Q: The target is a eukaryotic cytochrome c oxidase subunit: CIFFIQLETAPADFRFPTTNQTRHCFTRYIEYHRCVAAKGEGAPECDKFARYYRALCPGEWIDRWNEQRENGTFPGPL

The starting antibody Fv, numbered sequentially along each chain, is: VH: EVQLQQSGTVLARPGASVKMSCKASGYTFTEEILHWVKQRPGQGLEWIGTIAAEDGFASYNQKFKGKAKLTAVTSASTAYMEVSSLTNEDSAVYYCTRTDGDYYITLEYWGQGTSVTVSS VL: DVLMTQTPLSLPVSLGDQASISCRSSQSFLYTKGDNYYEWYLQKPGQSPKLLIYKASVLASGVPDRFSGSGSGTDFTLKISRVEAEDLGVYYCFQHYYMATFGGGTKLEIK

The two are predicted to dock like this:
């Protein structure tokens, strides 16, 4: 269930409660990238996680998180 | 052959609620995200919100918080939207739509729309 | 909220004309590494909207190549090189870089 995946860090400042969309979107983004780390890029079992975050997240957040991952500054457990 | 079949026309009175349905077929319902869009007569399109069928999580355009409620019943492959406290401003065609999973929020599949008319 | 302003509101054409429809966002899509979170839809009379263009410039499946899209930042354009009768209807731009919003629509109609 989604709240078991909730992380202590998020794209918004989690020290103050954010919208459910922010936490849900961030969780789905992390699920995808953890799946890829375990199964390899392009693994078909990761496709649904990709579909989820792409359909839920504003493009601004996706671009920011992708950049942070490239730079090693991503705030989540990846 | 993705299809989204929406429920029929609703005539309603001010102050009532309407619950409309969107039955999905041609894909695995729990693997995709549905969106809802409003179109008032002679006007443009307005994004209402989104629902993840897998866990029932919904998020809303701020204008529709408290007005619209999105739910899904996975065993029936059906999403629902309830619009409450109806006024003339709620008279519209309401579309359900699904993203193409390989592209960001691209609304590729659309239902035929549900027409809601609110009159006294 | 991001306001998407479409111009013109109505575009009367003769069949075979070129057509150009503009959409301007109230906020710039300041950072992208190659993706545009921007689409065009066509709604023909009595029908549901249909996706025409995604990522600002990529034609959706089955869309004829007389359609093209371009733009970045705040200014986006859809062009039709030779208008056919099946192209008539209302065109909507759509952005989802921020909270998703549609433009107000441009009606393409016969002179």
């Amino acid at each position: 269930c989604i709240f078991f995946i909730q992380l202590e860090t998020a794209p918004a400042d989690f020290r103050f409660p954010t919208t459910n969309q922010t936490r849900h979107c961030f969780t789905r983004y992390i699920e995808y990238h953890r799946c890829v780390a375990a199964k390899g890029e392009g693994a078909p079992e990761c496709d649904k996680f990709a579909r989820y975050y792409r359909a839920l997240c504003p493009g601004e957040w996706i671009d920011r998180w992708n950049e942070q991952r490239e730079n090693g500054t991503f705030p989540g457990p990846l | 052959e993705v299809q989204l079949q929406q429920s029929g026309t609703v005539l309603a009175r001010p102050g009532a609620s309407v619950k409309m349905s969107c039955k999905a077929s041609g894909y695995t319902f729990t693997e995709e995200i549905l969106h809802w869009v409003k179109q008032r007569p002679g006007q443009g399109l307005e994004w209402i919100g989104t629902i993840a069928a897998e866990d029932g999580f919904a998020s809303y355009n701020q204008k529709f918080k408290g007005k619209a409620k999105l739910t899904a019943v996975t065993s029936a492959s059906t999403a629902y939207m309830e619009v409450s406290s109806l006024t003339n401003e709620d008279s519209a065609v309401y579309y359900c739509t699904r993203t193409d999973g390989d592209y960001y929020i691209t609304l590729e599949y659309w239902g035929q729309g549900t027409s809601v008319t609110v009159s006294s | 909220d991001v306001l998407m302003t479409q111009t013109p509101l109505s575009l009367p054409v003769s069949l075979g004309d070129q057509a150009s429809i503009s959409c301007r966002s109230s906020q710039s899509f300041l950072y992208t590494k190659g993706d545009n979170y921007y689409e065009w839809y066509l709604q023909k009379p009595g029908q549901s909207p249909k996706l025409l263009i995604y990522k600002a410039s990529v034609l959706a499946s089955g869309v004829p190549d007389r359609f093209s899209g371009s733009g970045s930042g705040t200014d986006f354009t859809l062009k039709i090189s030779r208008v056919e009768a099946e192209d008539l209807g209302v065109y909507y731009c759509f952005q989802h870089y921020y909270m998703a919003t549609f433009g107000g629509g441009t009606k393409l109609e016969i002179k």

A: All structures and outcomes here come from computation, not experiment.

Q: True or false: a first trial with VH S59R, VH Y104V and VL Y98N would outperform the starting design.

A: False, they are predicted to tie. VH Arg59 keeps serine's contact with the target's Gln21 and adds hydrogen bonds to the Ala55 and Leu56 backbone. The smaller VH Val104 gives up packing on target Arg54 and Ile62, and VL Asn98 leaves Glu60, so gains and losses may cancel. The start remains the running best.

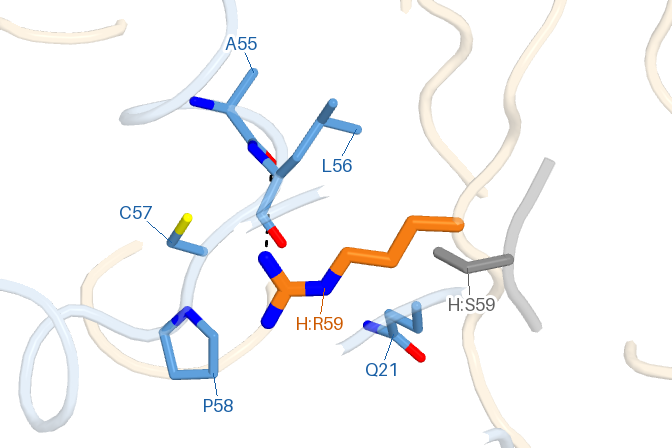
VH S59R near target Gln21, Ala55 and Leu56, with the old side chain gray, the new one orange and target residues blue. Only one of the repeated predictions is pictured each time, with dashes for its possible hydrogen bonds; the text goes by what most predictions agree on, which may be fewer bonds.

Q: Does affinity rise or fall with VH D55Y and G101A plus VL Y37D and Y97F?

A: Predicted affinity falls, and no reliable pose emerges. VH Asp55 had paired with the target's Arg28 and His24, and VL Tyr37 had hydrogen-bonded to Asp63. Removing one acid's salt bridge and placing another acid near Asp63 could both hurt.

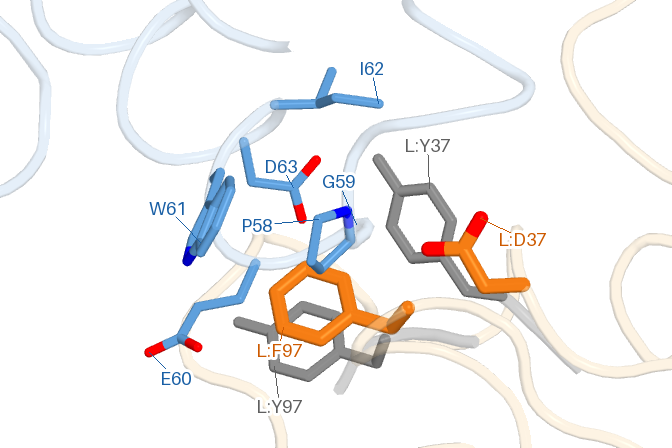
VL Y97F and Y37D overlaid on the earlier pose, near target Gly59, Glu60 and Asp63.

Q: What are VH E31F, VH S59R and VL Y37I likely to do to binding?

A: Likely diminish it. Phenylalanine cannot reproduce VH Glu31's salt bridge to target Arg51, nor isoleucine VL Tyr37's hydrogen bond to Asp63. The pose is too uncertain to assign blame.

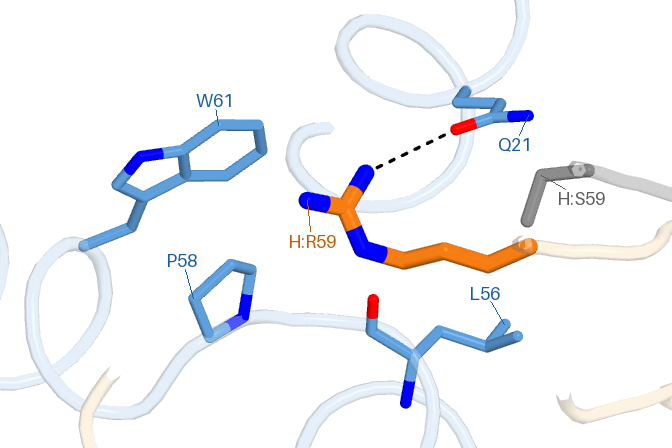
VH S59R near target Gln21, Leu56 and Pro58.

Q: True or false: VH D55H, VH F57Q and VL K33R make a weaker binder.

A: True, it is predicted to be weaker, with no dependable pose. The mutations remove the acid facing target Arg28 and the ring lying against Asn20, Gln21 and His24. Either may matter more than VL Lys33, which only grazed the target.

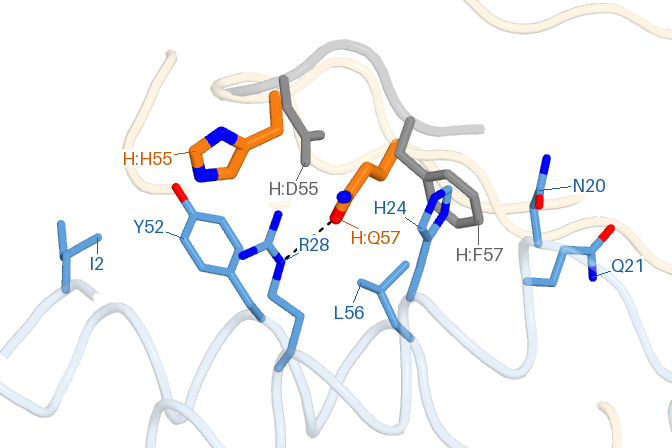
VH F57Q and D55H near target Gln21, His24 and Arg28.

Q: How do VH E31D and I105S with VL Y31D and Y97W affect recognition?

A: Predicted recognition looks essentially the same, though the pose shifts. VH Asp31 moves its salt bridge from target Arg51 to Lys48, and VL Trp97 gains Ile62 and Asp63 while losing Glu60. VH Ser105 no longer packs on Ala55, and VL Asp31 drops tyrosine's contacts with Asp63 and Glu67.

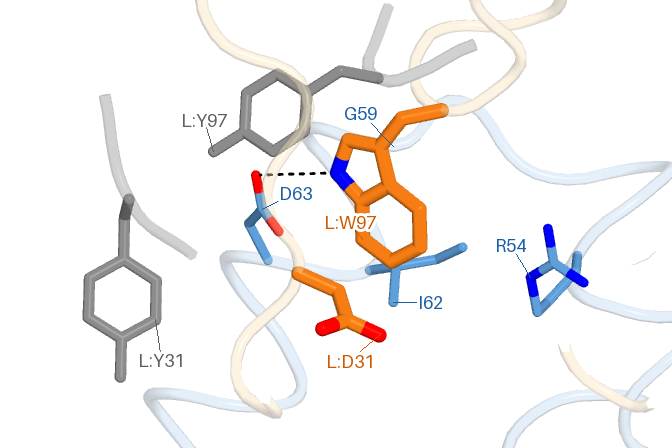
VL Y97W and Y31D near target Gly59, Ile62 and Asp63, with the old binder overlaid on the new pose.

Q: True or false: VH S59N and Y104W with VL Y31K and K33R would beat the running best.

A: False, the prediction is a tie. VL Arg33 gains a salt bridge to target Glu70, and VH Asn59 bonds to the Leu56 backbone. Possibly offsetting this, VH Trp104 keeps Arg54 but loses Ile62, and VL Lys31 only brushes Asp63.

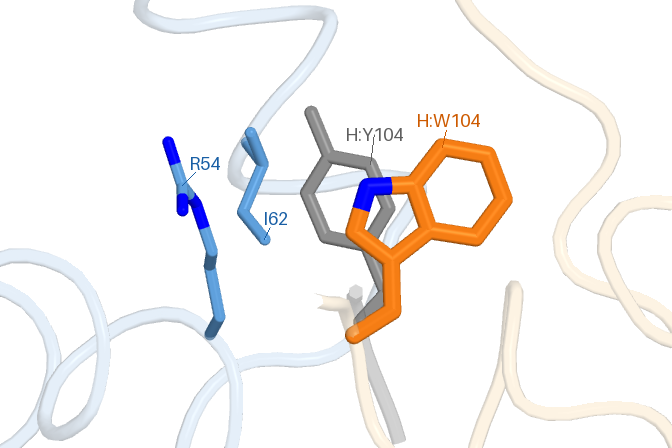
VH Y104W near target Arg54 and Ile62.

Q: Explain whether VH E31N, VH Y104S and VL Y31I gain or lose affinity.

A: Neither; computed affinity is conserved. The VH Glu31 salt bridge to target Arg51 goes, as does both tyrosines' packing, while VH Asp102 gains a backbone bond to Arg54. The contacts do not explain the tie well, but these three side chains appear dispensable.

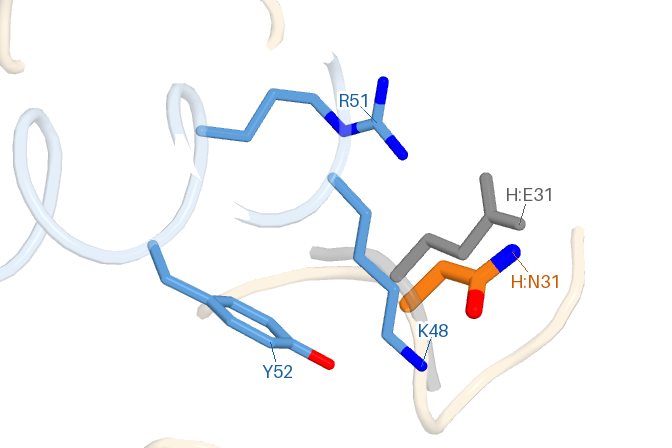
VH E31N near target Lys48, Arg51 and Tyr52.

Q: What should VH Y103T and VL H96R do to binding?

A: Likely enhance it. VL Arg96 keeps histidine's backbone bond to target Gly59, packs on Ala55 and hydrogen-bonds to the Arg54 and Cys57 backbone. Arginine's long reach and multiple donors plausibly suit the exposed carbonyls at this helix end. VH position 103 has no steady contact either way, though its mutation may contribute, and neighbouring VH Asp102 now pairs with Arg51. Both mutations enter the running best.

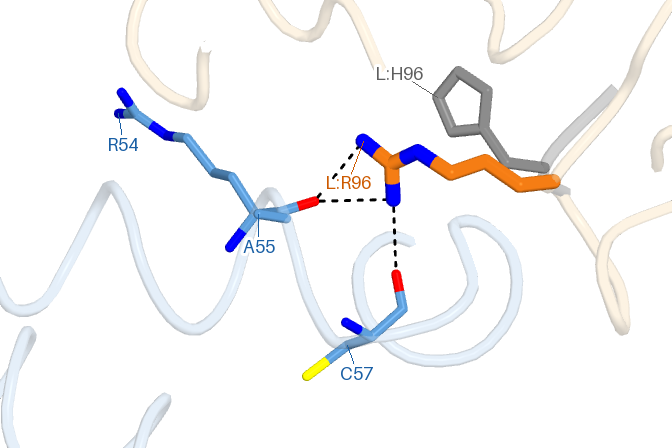
VL H96R near target Arg54, Ala55 and Cys57.

Q: True or false: VH E54Y with VL Y31H and Y97D weakens binding.

A: True, predicted binding is far weaker, and no credible pose is found. VH Glu54 had formed a salt bridge with target Arg28. VL Tyr97 had lain against Gly59, Glu60 and Asp63, where an aspartate would probably be repelled.

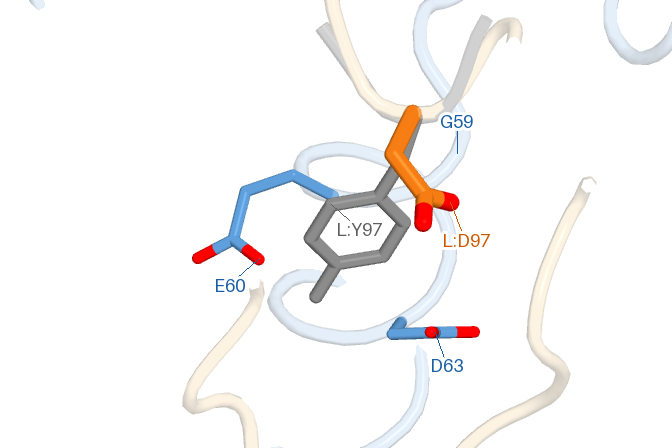
VL Y97D near target Gly59, Glu60 and Asp63.

Q: What happens to recognition with VH I33P and A53T plus VL K33Y and Y97F?

A: It is predicted to improve. VH Pro33 extends isoleucine's contact with target Ala55 to Tyr52 and Leu56, and VH Thr53 adds a hydrogen bond to Tyr52. Where lysine hardly touched, VL Tyr33 lies along Asp63, Asn66, Glu67 and Glu70. VL Phe97 loses tyrosine's bond to Asp63 but keeps the backbone bonds to Gly59 and Glu60. Broader packing may explain the gain, and all four mutations carry forward.

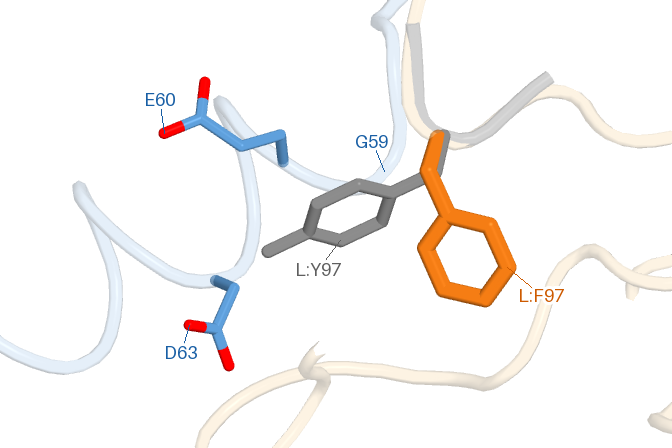
VL Y97F near target Gly59, Glu60 and Asp63.

Q: True or false: VH A52L, VH G101D and VL Y31D would outperform the running best.

A: True, the variant is predicted to outperform it. VH Leu52 keeps alanine's contacts with target Tyr52 and Leu56 and reaches Arg28, perhaps filling that patch better. That may outweigh the apparent costs: VH Asp101 loses glycine's backbone bond to Arg54, VH Thr53 loses its bond to Tyr52, and VL Asp31 sits near the like-charged Asp63. All three mutations are kept.

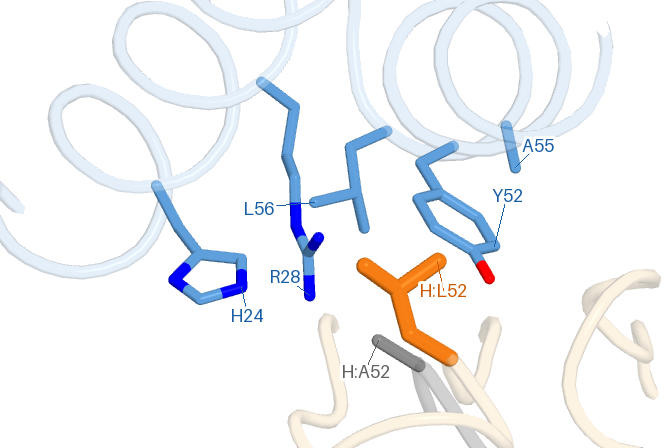
VH A52L near target Arg28, Tyr52 and Leu56.

Q: Is affinity gained or lost with VH D55N and F57L?

A: It is lost, according to the prediction. Neutral VH Asn55 gives up the salt bridge to target Arg28 and the hydrogen bond to His24. VH Leu57 still touches His24 and Leu56, but not Asn20 or Gln21. Charge, ring size or both seem to matter.

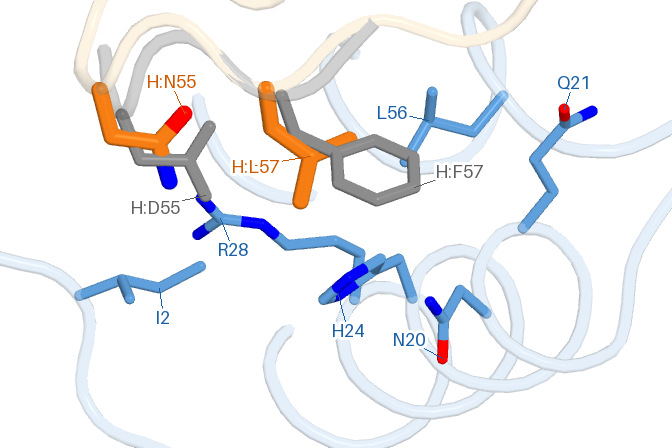
VH F57L and D55N near target Asn20, Gln21, His24 and Arg28.

Q: What is the likely effect of VH E32Y and VL Y38L?

A: Likely little or none. VH Tyr32 still packs on target Arg51, and its hydrogen bond may stand in for glutamate's salt bridge. VL position 38 has no lasting contact before or after. The running best stays.

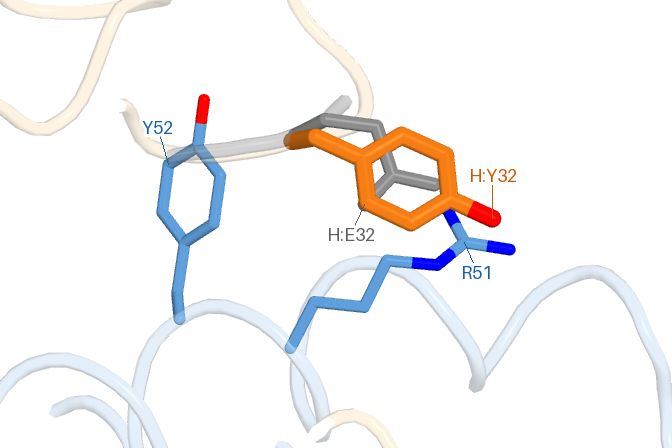
VH E32Y near target Arg51 and Tyr52.

Q: True or false: VH P33Y and VL R96L make the binder weaker.

A: True, it is modelled as far weaker, without a trustworthy pose. Tyrosine may be too bulky where VH Pro33 nestled against target Arg51, Tyr52 and Ala55. Leucine cannot supply VL Arg96's side-chain bonds to the Arg54 and Ala55 backbone.

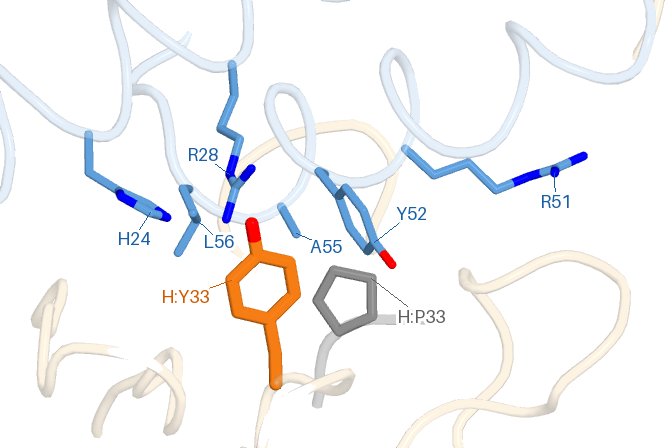
VH P33Y near target Arg51, Tyr52 and Ala55.

Q: How does recognition respond to VH L52W with VL D31N, Y33K and F97L?

A: Predicted recognition suffers badly. VH Trp52 additionally touches target His24 and Cys25, but may crowd its neighbours, since VH Phe57 loses Leu56. VL Lys33 trades tyrosine's hold on Asn66 and Glu70 for contact with Asp63, which VL Asn31 and Leu97 both leave.

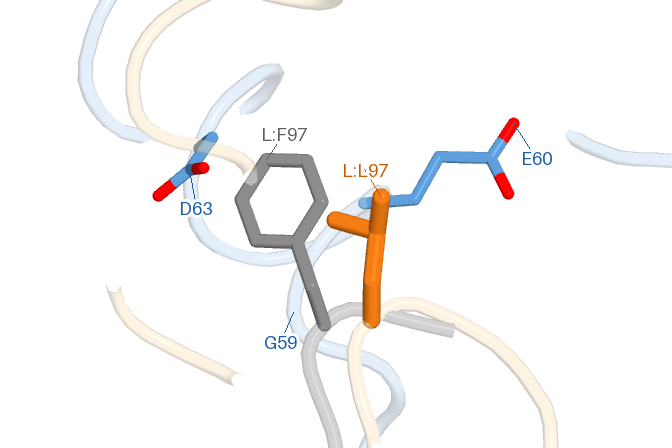
VL F97L near target Gly59, Glu60 and Asp63.

Q: True or false: VL T32V, Y33W and R96Q would outdo the running best.

A: False, the variant is expected to fall far short. VL Val32 lacks threonine's side-chain bond to target Asp63, and VL Trp33 loses Asn66 and the hydrogen bond to Glu70. VL Gln96 keeps only the backbone link to Gly59. Each mutation removes hydrogen bonding, a plausible shared cause.

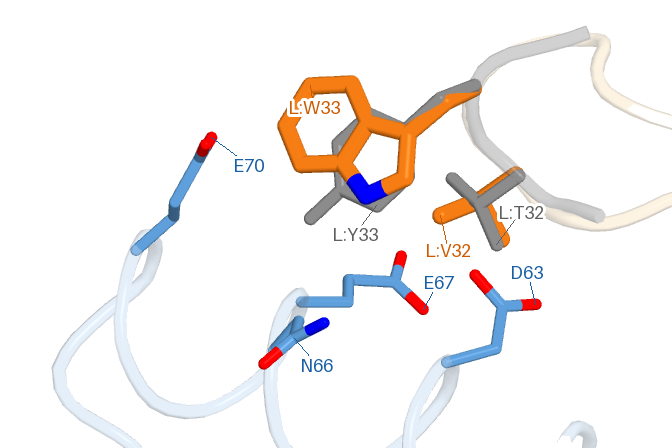
VL Y33W and T32V near target Asp63, Asn66 and Glu70.

Q: Do VH D55G, VH I105F and VL F97L gain or lose affinity?

A: Predicted affinity drops sharply, and the pose is unresolved. Glycine removes VH Asp55's bonds to target His24 and Arg28. A larger side chain replaces VH Ile105 beside Arg54, and a smaller one replaces VL Phe97 beside Asp63, but their separate effects are unknown.

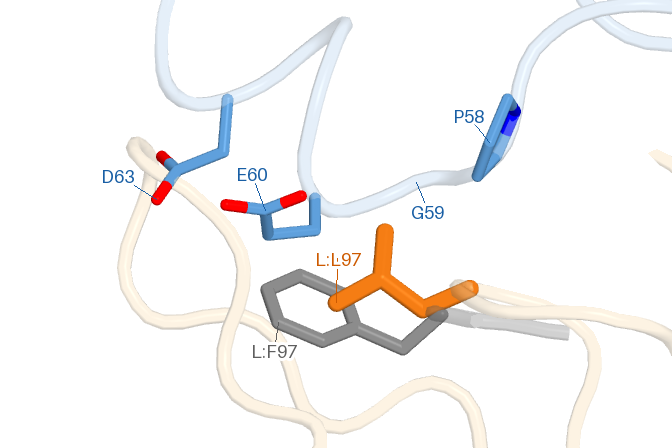
VL F97L overlaid on the earlier pose, near target Gly59, Glu60 and Asp63.

Q: Which design is best overall?

A: The one from trial 11, with a confidently modelled interface and far better predicted binding than the start. It carries VH I33P, A52L, A53T, G101D and Y103T, and VL Y31D, K33Y, H96R and Y97F: VH: EVQLQQSGTVLARPGASVKMSCKASGYTFTEEPLHWVKQRPGQGLEWIGTILTEDGFASYNQKFKGKAKLTAVTSASTAYMEVSSLTNEDSAVYYCTRTDDDTYITLEYWGQGTSVTVSS VL: DVLMTQTPLSLPVSLGDQASISCRSSQSFLDTYGDNYYEWYLQKPGQSPKLLIYKASVLASGVPDRFSGSGSGTDFTLKISRVEAEDLGVYYCFQRFYMATFGGGTKLEIK

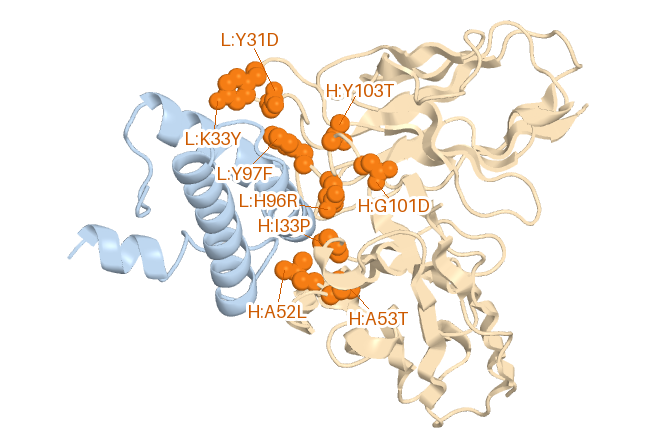
The final complex, with the target pale blue, the binder pale orange and side chains that differ from the start as orange spheres.

Q: What does this target want from a binder?

A: The predictions favor acids at VH 54 and 55 facing the target's Arg28, and phenylalanine at VH 57 over Gln21 and His24. They favor compact hydrophobic residues, VH Pro33 and Leu52, against the target's Tyr52, Ala55 and Leu56. In VL they favor Arg96 bonding to the backbone around Arg54, an aromatic at 97 by Gly59 and Glu60, and Thr32 and Tyr33 bonding to Asp63 and Glu70. VH 31, 32 and 104 and VL 31 appear more tolerant.

They disfavor removing those acids or VL Arg96, putting large aromatics at VH 33 or 52, and placing an acid or leucine at VL 97. Because mutations always came in groups, each preference is an inference.